Reading a nanobody interface on a cyanobacterial response regulator

An aspartate sits on one helix of the target, a response regulator from Cyanobacteriota, placing a negative charge just a turn away from a stretch of nonpolar side chains. A 118-residue nanobody is modelled against this mixed surface.

Target sequence: MQQILIAEDEPRITAFVEKGLRKFGYDTTIANNGYEALQFAQTRPFDVILLDLGLPGKDGWFVLDEIRRLKQQALVIIVTARDGESDRAESMRRGASDYITKPFRFSDLLACIQVHLSHRV

Starting nanobody: EVQLVESGGGLVQPGGSLTLSCAASGSTSGIIFMAWYRQAPGKKRELVAGITTSGRKMYMDSVKGRFTISRDNAKNSVYLQMNSLRAEDTAVYYCAALVLGPTVEMYWGQGTLVTVSS

The predicted pose of the binder on its target:
Amino acid sequence: MQQILIAEDEPRITAFVEKGLRKFGYDTTIANNGYEALQFAQTRPFDVILLDLGLPGKDGWFVLDEIRRLKQQALVIIVTARDGESDRAESMRRGASDYITKPFRFSDLLACIQVHLSHRV
Amino acid sequence: EVQLVESGGGLVQPGGSLTLSCAASGSTSGIIFMAWYRQAPGKKRELVAGITTSGRKMYMDSVKGRFTISRDNAKNSVYLQMNSLRAEDTAVYYCAALVLGPTVEMYWGQGTLVTVSS
């Protein structure tokens, strides 16, 4: 069962995403702040990390950099309310695999995950 | 069930252009993603370009700036505009649709051959 870290502090979004992903056979872990996200990423591997750049406690850019420094091989998909093209380009330069702006449909998130996972082989 | 029909393949000279089309029919309400994949002889099938329900596009690196994917939601169709074609673009191009049902399933067209040769 593939493992997804949901690094997001908004409870309605985490519940929405977790419920949908579990329905389609993913195992989910929720981190509500940057410290929790890094702790989980340090302790075990994930197939996908969904990272909100607006996480409390740590700058989202710092979290992204640290996830990549930890040699975590997960696909990192940014899911955030920030919609600037420079933020999108910068996240890709820092090792994100994709960038989804809020609000989003669950089906768009699911498609993004499925396509990127199929590419990793 | 979804049926995918590709068209637009053919022979073209290096530097030329082609437009591929793919029409989806059947139970299309569950489609969440459409894409073009390609397979050259002896190689693995690889994603060329894809488009999500929100209209987000993705491209393999070697085609960025040369290929453009687009979608007509009313017709459940996707198009791949291929410009500045190179010999290494020669492959069978497959339309694919990711469909959300009781499980997530990928459906494939039969493919259309693109040959780039002098």
């Amino acid at each position: 069962m593939q493992q997804i870290l949901i690094a997001e502090d908004e409870p309605r979004i985490t519940a929405f995403v977790e419920k949908g992903l579990r329905k389609f056979g993913y195992d989910t872990t929720i981190a509500n702040n940057g410290y929790e996200a890094l702790q989980f990423a340090q302790t075990r591997p994930f197939d996908v990390i969904l990272l909100d750049l607006g996480l409390p406690g740590k700058d989202g850019w710092f979290v992204l950099d640290e996830i990549r420094r930890l040699k975590q091989q997960a696909l990192v998909i940014i899911v955030t309310a920030r919609d600037g093209e420079s933020d999108r380009a910068e996240s890709m330069r820092r090792g994100a695999s994709d960038y989804i702006t809020k609000p989003f449909r669950f089906s768009d998130l699911l498609a993004c995950i499925q396509v990127h996972l199929s590419h990793r082989v | 069930e979804v049926q995918l029909v590709e068209s637009g393949g053919g022979l073209v000279q290096p530097g030329g252009s082609l437009t591929l089309s793919c029409a989806a029919s059947g139970s299309t309400s569950g489609i969440i993603f459409m894409a073009w994949y390609r397979q050259a002889p002896g190689k693995k099938r690889e994603l060329v370009a894809g488009i999500t329900t929100s209209g987000r596009k993705m491209y393999m690196d070697s085609v960025k700036g040369r290929f453009t994917i687009s979608r007509d939601n009313a017709k459940n169709s996707v198009y791949l505009q291929m410009n500045s074609l190179r010999a290494e673009d020669t492959a069978v191009y497959y339309c694919a649709a990711l469909v959300l049902g009781p499980t997530v399933e990928m459906y494939w067209g039969q493919g259309t051959l693109v040959t780039v040769s002098s």

All structures and binding effects here are computed, and only experiments could confirm them. Residues are numbered sequentially along each chain, without an antibody numbering scheme.

The aspartate is the target's Asp108, and its helix continues through Leu110, Ala111, Cys112, Gln114 and Val115. On one side lies a target strand carrying Asp98, Tyr99 and Ile100, which faces the nanobody's CDR2 loop. On the other, the target's Phe24 meets CDR3. Each mutant is built from and compared with the current lead, initially the starting nanobody.

1. F33W+V104S changes the binder's Phe33 in CDR1, which rests against the target's Ala111 and Val115, and Val104 in CDR3, which touches the target's Phe24, Leu110 and Gln114. Predicted affinity stands far below that of the current lead. The mutant cannot be placed reliably on the target. The larger ring may crowd the helix and serine gives up nonpolar surface, but the two effects cannot be separated.

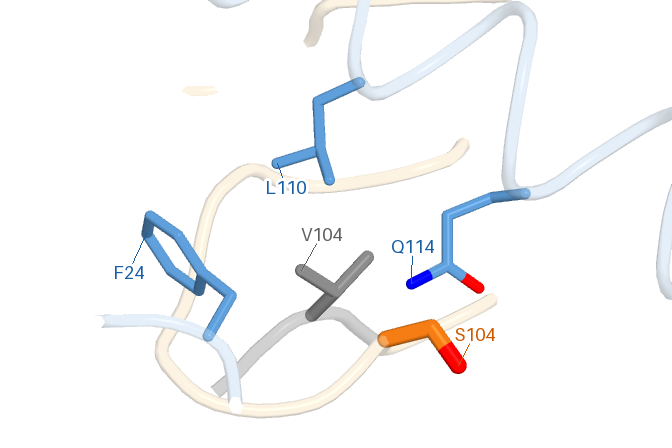
V104S laid onto the earlier design's pose, with the old side chain gray, the new one orange, and the target's Phe24, Leu110 and Gln114 blue. Only one of the repeated predictions is pictured each time, with dashes for its possible hydrogen bonds; some don't hold up in repeat predictions, and the text doesn't count them.

2. V104H alone replaces the same binder valine beside the target's Phe24, Leu110 and Gln114. Checked in silico, it looks like a major downgrade, with no dependable binding geometry. Histidine is both larger and more polar than valine, and probably fits poorly in this mostly nonpolar spot.

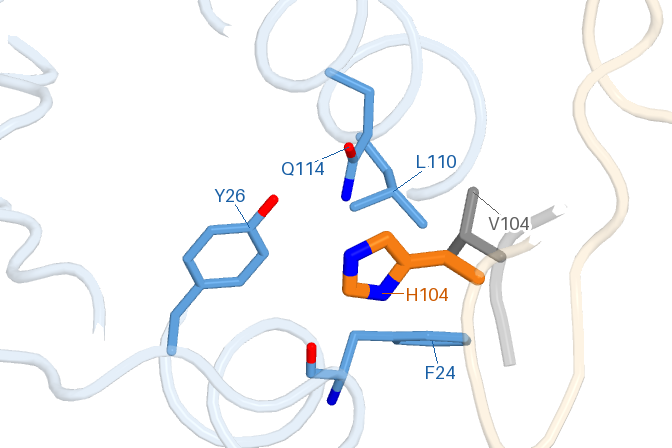
V104H among the target's Phe24, Tyr26, Leu110 and Gln114.

3. T53E+M58L alters CDR2 at Thr53, which grazes the target's Arg105 and Asp108, and Met58, which leans on the target's Val115. Computed affinity falls sharply, and no clear complex emerges. Glutamate could be repelled by Asp108 despite the nearby arginine, or branched leucine could fail to follow methionine's flexible reach.

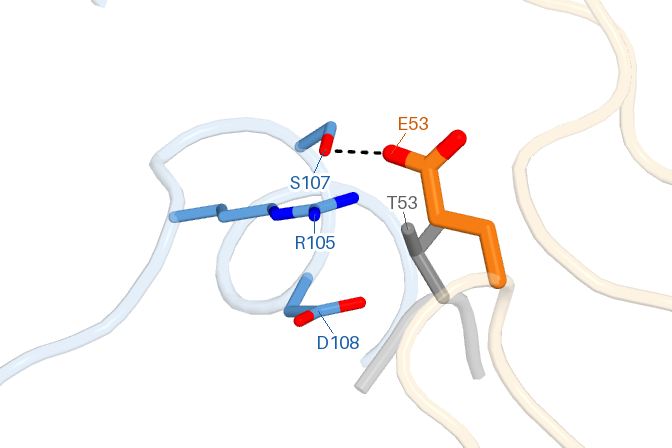
T53E near the target's Arg105, Ser107 and Asp108.

4. S54K+R56H+P102Q spans CDR2 and CDR3. The binder's Ser54 hydrogen-bonds to the target's Asp108, Arg56 forms a salt bridge with the target's Asp98 while lying near its like-charged Arg88, and Pro102 just brushes the target's Phe24. The mutant shows greatly reduced predicted binding, and its position is uncertain. Disturbing the hydrogen bond and the salt bridge together is a plausible cause.

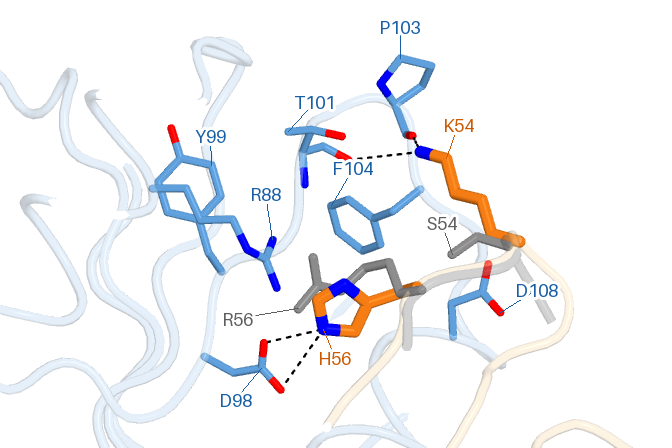
R56H and S54K with target residues including Arg88, Asp98, Tyr99 and Asp108.

5. F33W+P102M replaces the binder's ring over the target's Ala111 and Val115, along with the proline at the fringe of the target's Phe24. Swapped into the current lead, the pair severely impairs modelled binding and leaves no trustworthy contacts. Tryptophan at 33 is shared with mutant 1, which suggests crowding, although it is never tested alone.

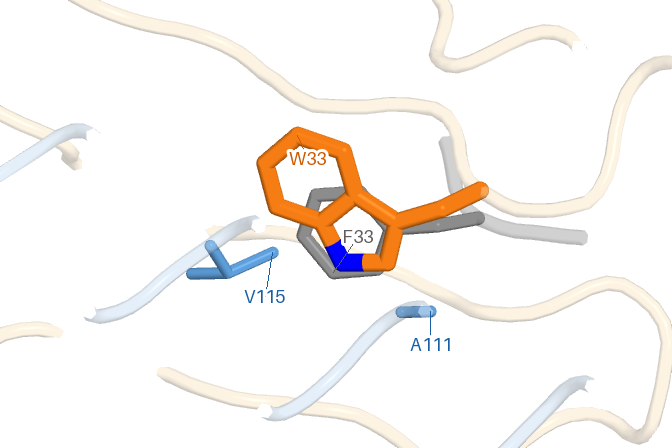
F33W beside the target's Ala111 and Val115.

6. L100V shortens the binder's Leu100, a CDR3 residue lying against the target's Phe24. The mutant is predicted to bind more strongly and becomes the current lead. Valine keeps the Phe24 contact, while over in CDR2, Thr52 gains a hydrogen bond to the target's Asp108 and Ser54 meets the target's Arg105. The shorter side chain may let the whole nanobody settle a little differently.

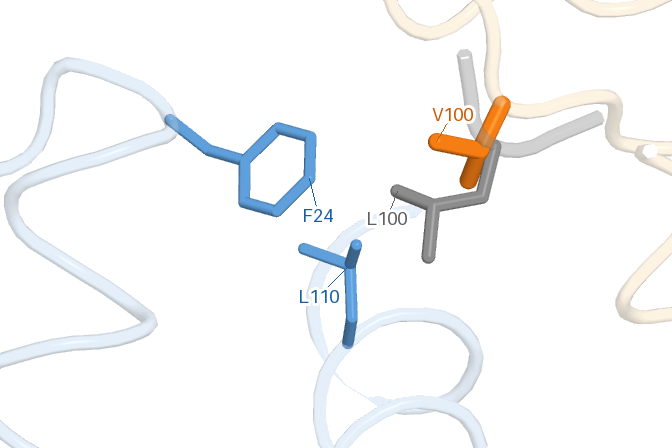
L100V beside the target's Phe24 and Leu110.

7. M58K+G101R puts positive charges at the binder's Met58, now against the target's Cys112, and Gly101 in CDR3, which has no persistent partner. Expected affinity stands far below that of the current lead, with no settled binding mode. Burying lysine against a nonpolar patch would be costly, though losing glycine's flexibility could also matter.

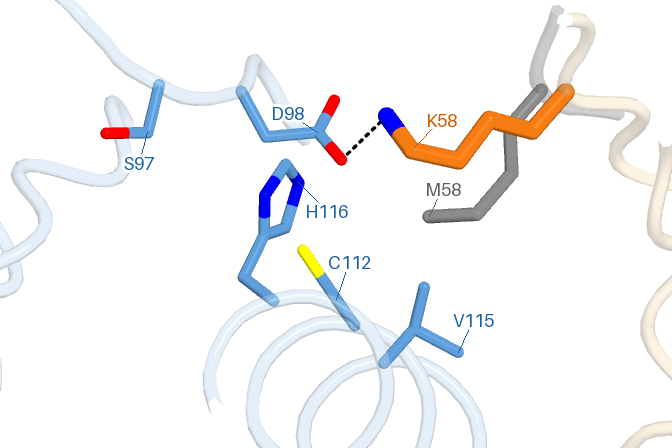
M58K with the target's Asp98, Cys112, Val115 and His116.

8. I32L+T52N+V100I makes conservative swaps at the binder's Ile32 in CDR1, touching the target's Ser107, Leu110 and Ala111; Thr52, bonded to the target's Asp108; and Val100, against the target's Phe24. In silico this looks like a steep downgrade, and the new contacts cannot be read. Each swap keeps its general chemistry, so shape probably matters at one or more of these positions.

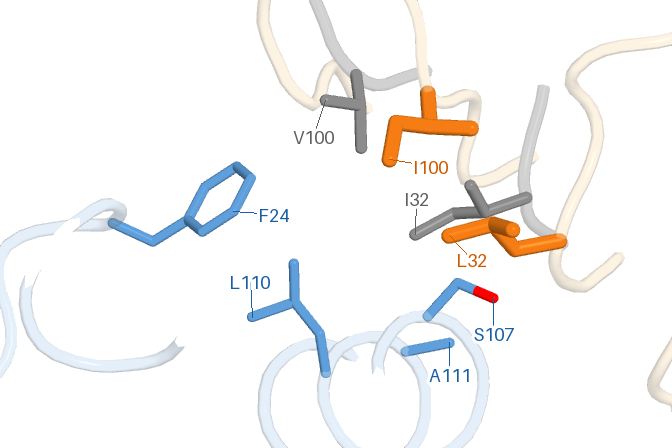
I32L and V100I with the target's Phe24, Ser107, Leu110 and Ala111.

9. M58K+V100L replaces the binder's methionine next to the target's Cys112 and returns the valine on the target's Phe24 to leucine. Predicted affinity drops steeply, and no convincing complex forms. This sequence is simply the starting nanobody plus M58K. Since the start does dock with Leu100, lysine is the likely problem, presumably because its charge must shed water to fit.

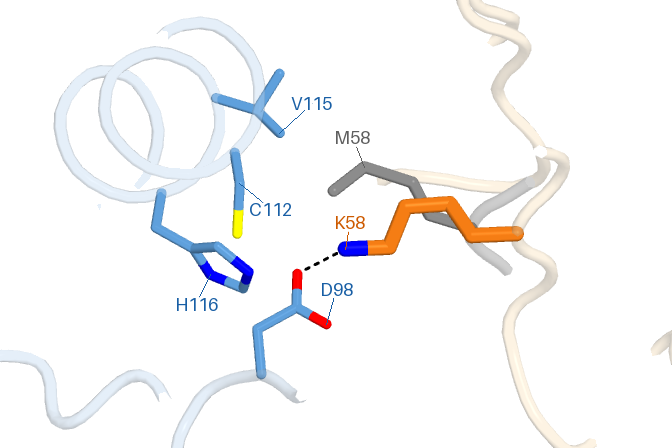
M58K near the target's Asp98, Cys112, Val115 and His116.

10. F33I+L98N changes binder residues that share the target's Ala111: Phe33, which also reaches Val115, and Leu98 in CDR3, which also reaches Gln114. The mutant shows much weaker computed binding and has no well-defined orientation. Polar asparagine may be a poor cover for the helix, or isoleucine's branch may sit awkwardly against it.

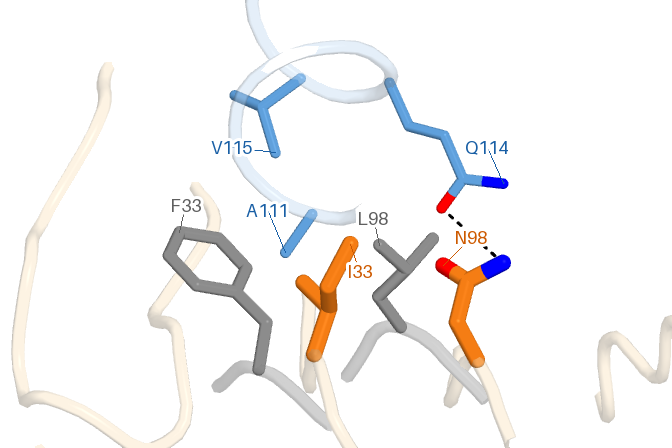
F33I and L98N with the target's Ala111, Gln114 and Val115.

11. R56F+E105T removes charges from the binder. Arg56 pairs with the target's Asp98 and hydrogen-bonds to the backbone of its Tyr99, but lies near its Arg88, while Glu105 in CDR3 makes no lasting contact. Swapped into the current lead, the pair boosts predicted binding, and both mutations are kept. Phe56 lies against the target's Ile100, and Thr105 still has no steady partner. Nonpolar contact and relief from repulsion may outweigh the lost salt bridge, though an indirect contribution from E105T remains possible.

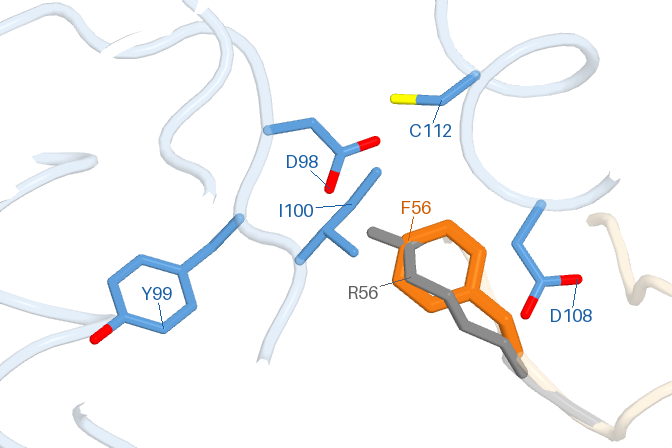
R56F with the target's Asp98, Tyr99, Ile100, Asp108 and Cys112.

12. S54H+M58Q+V100Y alters the binder's Ser54, at the target's Arg105 and Asp108; Met58, on the target's Cys112 and Val115; and Val100, on the target's Phe24. The mutant is expected to bind far less strongly than the current lead, and its placement is unresolved. Either new ring could be too bulky, and glutamine brings a polar amide to a nonpolar patch.

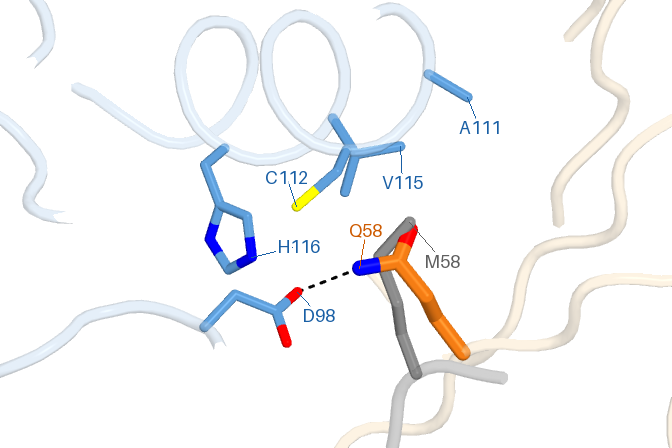
M58Q with target residues including Ala111, Cys112 and Val115.

13. V104Y puts an aromatic ring in place of the binder's valine touching the target's Phe24 and Gln114. Modelled affinity stands far below that of the current lead, without a credible docked structure. Together with V104H, this suggests there is too little room for a ring, however attractive stacking against Phe24 might seem.

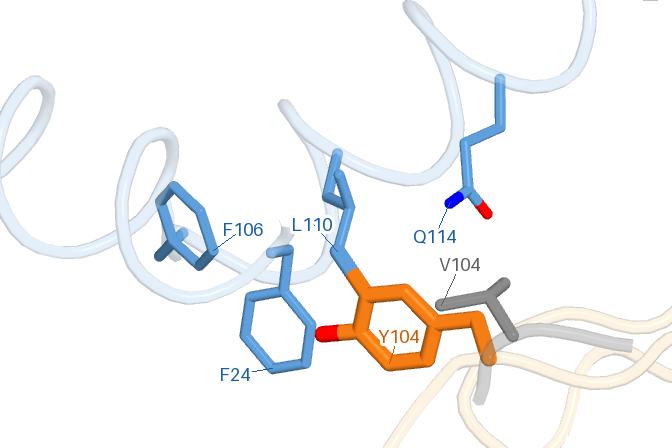
V104Y among the target's Phe24, Phe106, Leu110 and Gln114.

14. F33A+F56W shrinks the binder's Phe33, over the target's Ala111 and Val115, and enlarges Phe56, on the target's Ile100. Checked in silico, it looks like an upgrade and becomes the current lead. Trp56 spans the target's Asp98, Ile100, Asp108 and Cys112. Ala33 only skims Ala111, and the binder's Ile32 loses the target's Ser107. In the framework, however, Tyr37 gains a hydrogen bond to the Val115 backbone and touches the target's Ser118, while Leu47 reaches Val115. Removing the ring at 33 may let the framework approach, but either mutation could drive the gain.

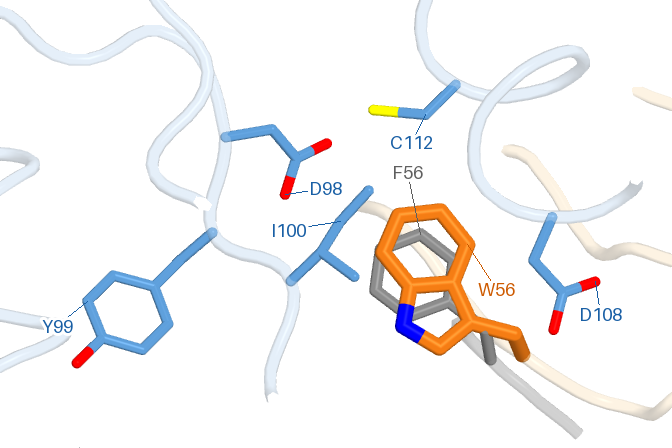
F56W with the target's Asp98, Tyr99, Ile100, Asp108 and Cys112.

15. T52H replaces the binder's threonine that nestles against the target's Asp108 and hydrogen-bonds to it. Predicted affinity decreases greatly, and no reliable arrangement is found. Histidine can donate a hydrogen bond too, but its ring probably cannot do so from the space a small hydroxyl occupies.

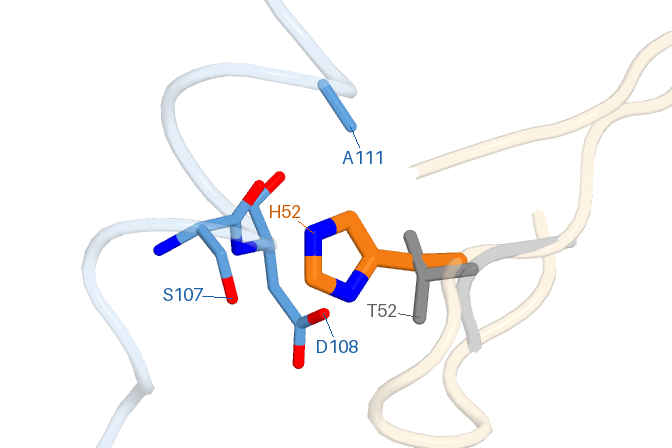
T52H laid onto the earlier design's pose, with the target's Ser107, Asp108 and Ala111.

16. W56Q+L98I changes the binder's Trp56, covering the target's Asp98, Ile100, Asp108 and Cys112, and Leu98, on the target's Ala111 and Gln114. The mutant shows reduced computed binding. Gln56 makes only glancing contact with the target's Tyr99, Ile100 and Asp108, and Ile98 shifts to the target's Gln114 and Val115. Elsewhere, the binder's Val104 and Met106 pick up the target's Leu110 and Ser118, while its Leu47 and Ser54 lose the target's His116 and Arg105. The missing aromatic surface is the likeliest cost, though L98I may contribute.

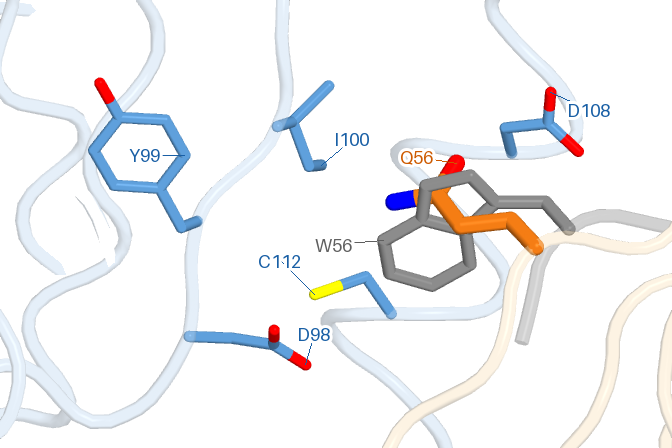
W56Q with the target's Asp98, Tyr99, Ile100, Asp108 and Cys112.

17. M58K+V104M replaces the binder's Met58, on the target's Cys112 and Val115, and Val104, on the target's Phe24 and Gln114. Introduced into the current lead, the pair badly impairs predicted binding and gives no interpretable interface. That fits the earlier lysine mutants, and methionine may also be too long for position 104.

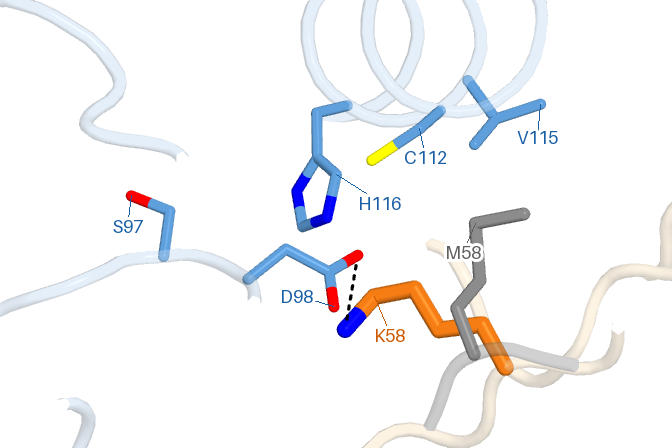
M58K beside the target's Ser97, Asp98, Cys112, Val115 and His116.

18. S54N+W56F+V104A changes the binder's Ser54, at the target's Arg105 and Asp108; Trp56, bridging the target's strand and helix; and Val104, on the target's Phe24 and Gln114. The mutant is predicted to bind more strongly than the current lead, and its mutations are kept. Asn54 retains serine's partners and adds a hydrogen bond to the target's Ser107. Phe56 gives up the target's Asp98 but holds its Ile100, Asp108 and Cys112, and Ala104 still touches Phe24. The binder's Ile32 regains Ser107, and framework Tyr94 hydrogen-bonds to the target's Arg120. The added polar contacts may explain the gain, but no mutation is isolated.

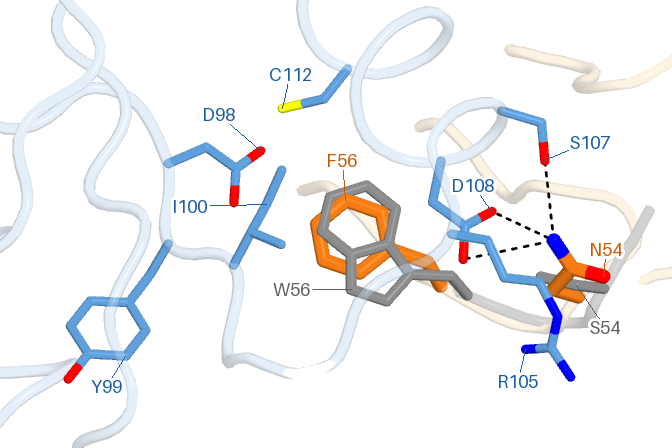
W56F and S54N with target residues including Ile100, Arg105, Ser107, Asp108 and Cys112.

Mutant 18 is the best design overall, with a confidently modelled interface and predicted binding far above that of the start. It differs from the starting nanobody by F33A+S54N+R56F+L100V+V104A+E105T.

Final nanobody: EVQLVESGGGLVQPGGSLTLSCAASGSTSGIIAMAWYRQAPGKKRELVAGITTNGFKMYMDSVKGRFTISRDNAKNSVYLQMNSLRAEDTAVYYCAALVVGPTATMYWGQGTLVTVSS

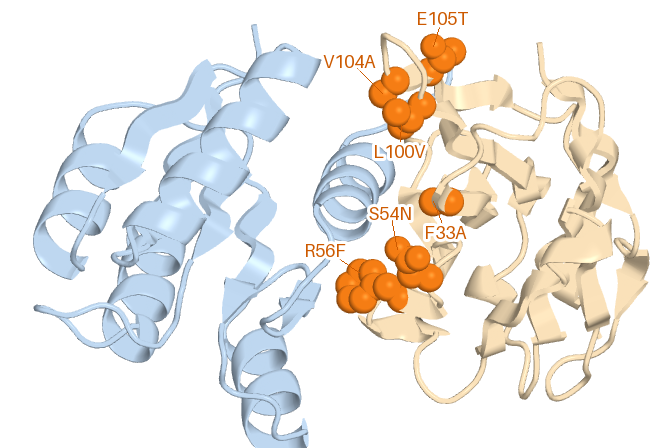
The whole final complex, with the target pale blue, the binder pale orange, and side chains that differ from the start as orange spheres.

Around the target's Asp108, the predictions favor compact, neutral hydrogen-bond donors, namely the binder's Thr52 and Asn54. Next to them they favor phenylalanine or tryptophan at binder position 56, covering the target's Ile100. Along the target helix, the binder's Ile32, Met58 and Leu98 supply nonpolar contact. The framework holds the helix end and the following loop, with Tyr37 and Arg45 bonding to the target's backbone and Tyr94 to its Arg120.

Elsewhere the predictions favor small nonpolar side chains on the binder: alanine at 33 and, facing the target's Phe24, valine at 100 and valine or alanine at 104. The clearest things to avoid are rings at 104, histidine at 52 and lysine at 58. Tryptophan at 33, glutamine at 56 and asparagine at 98 also look unfavorable, though each appears only alongside other mutations.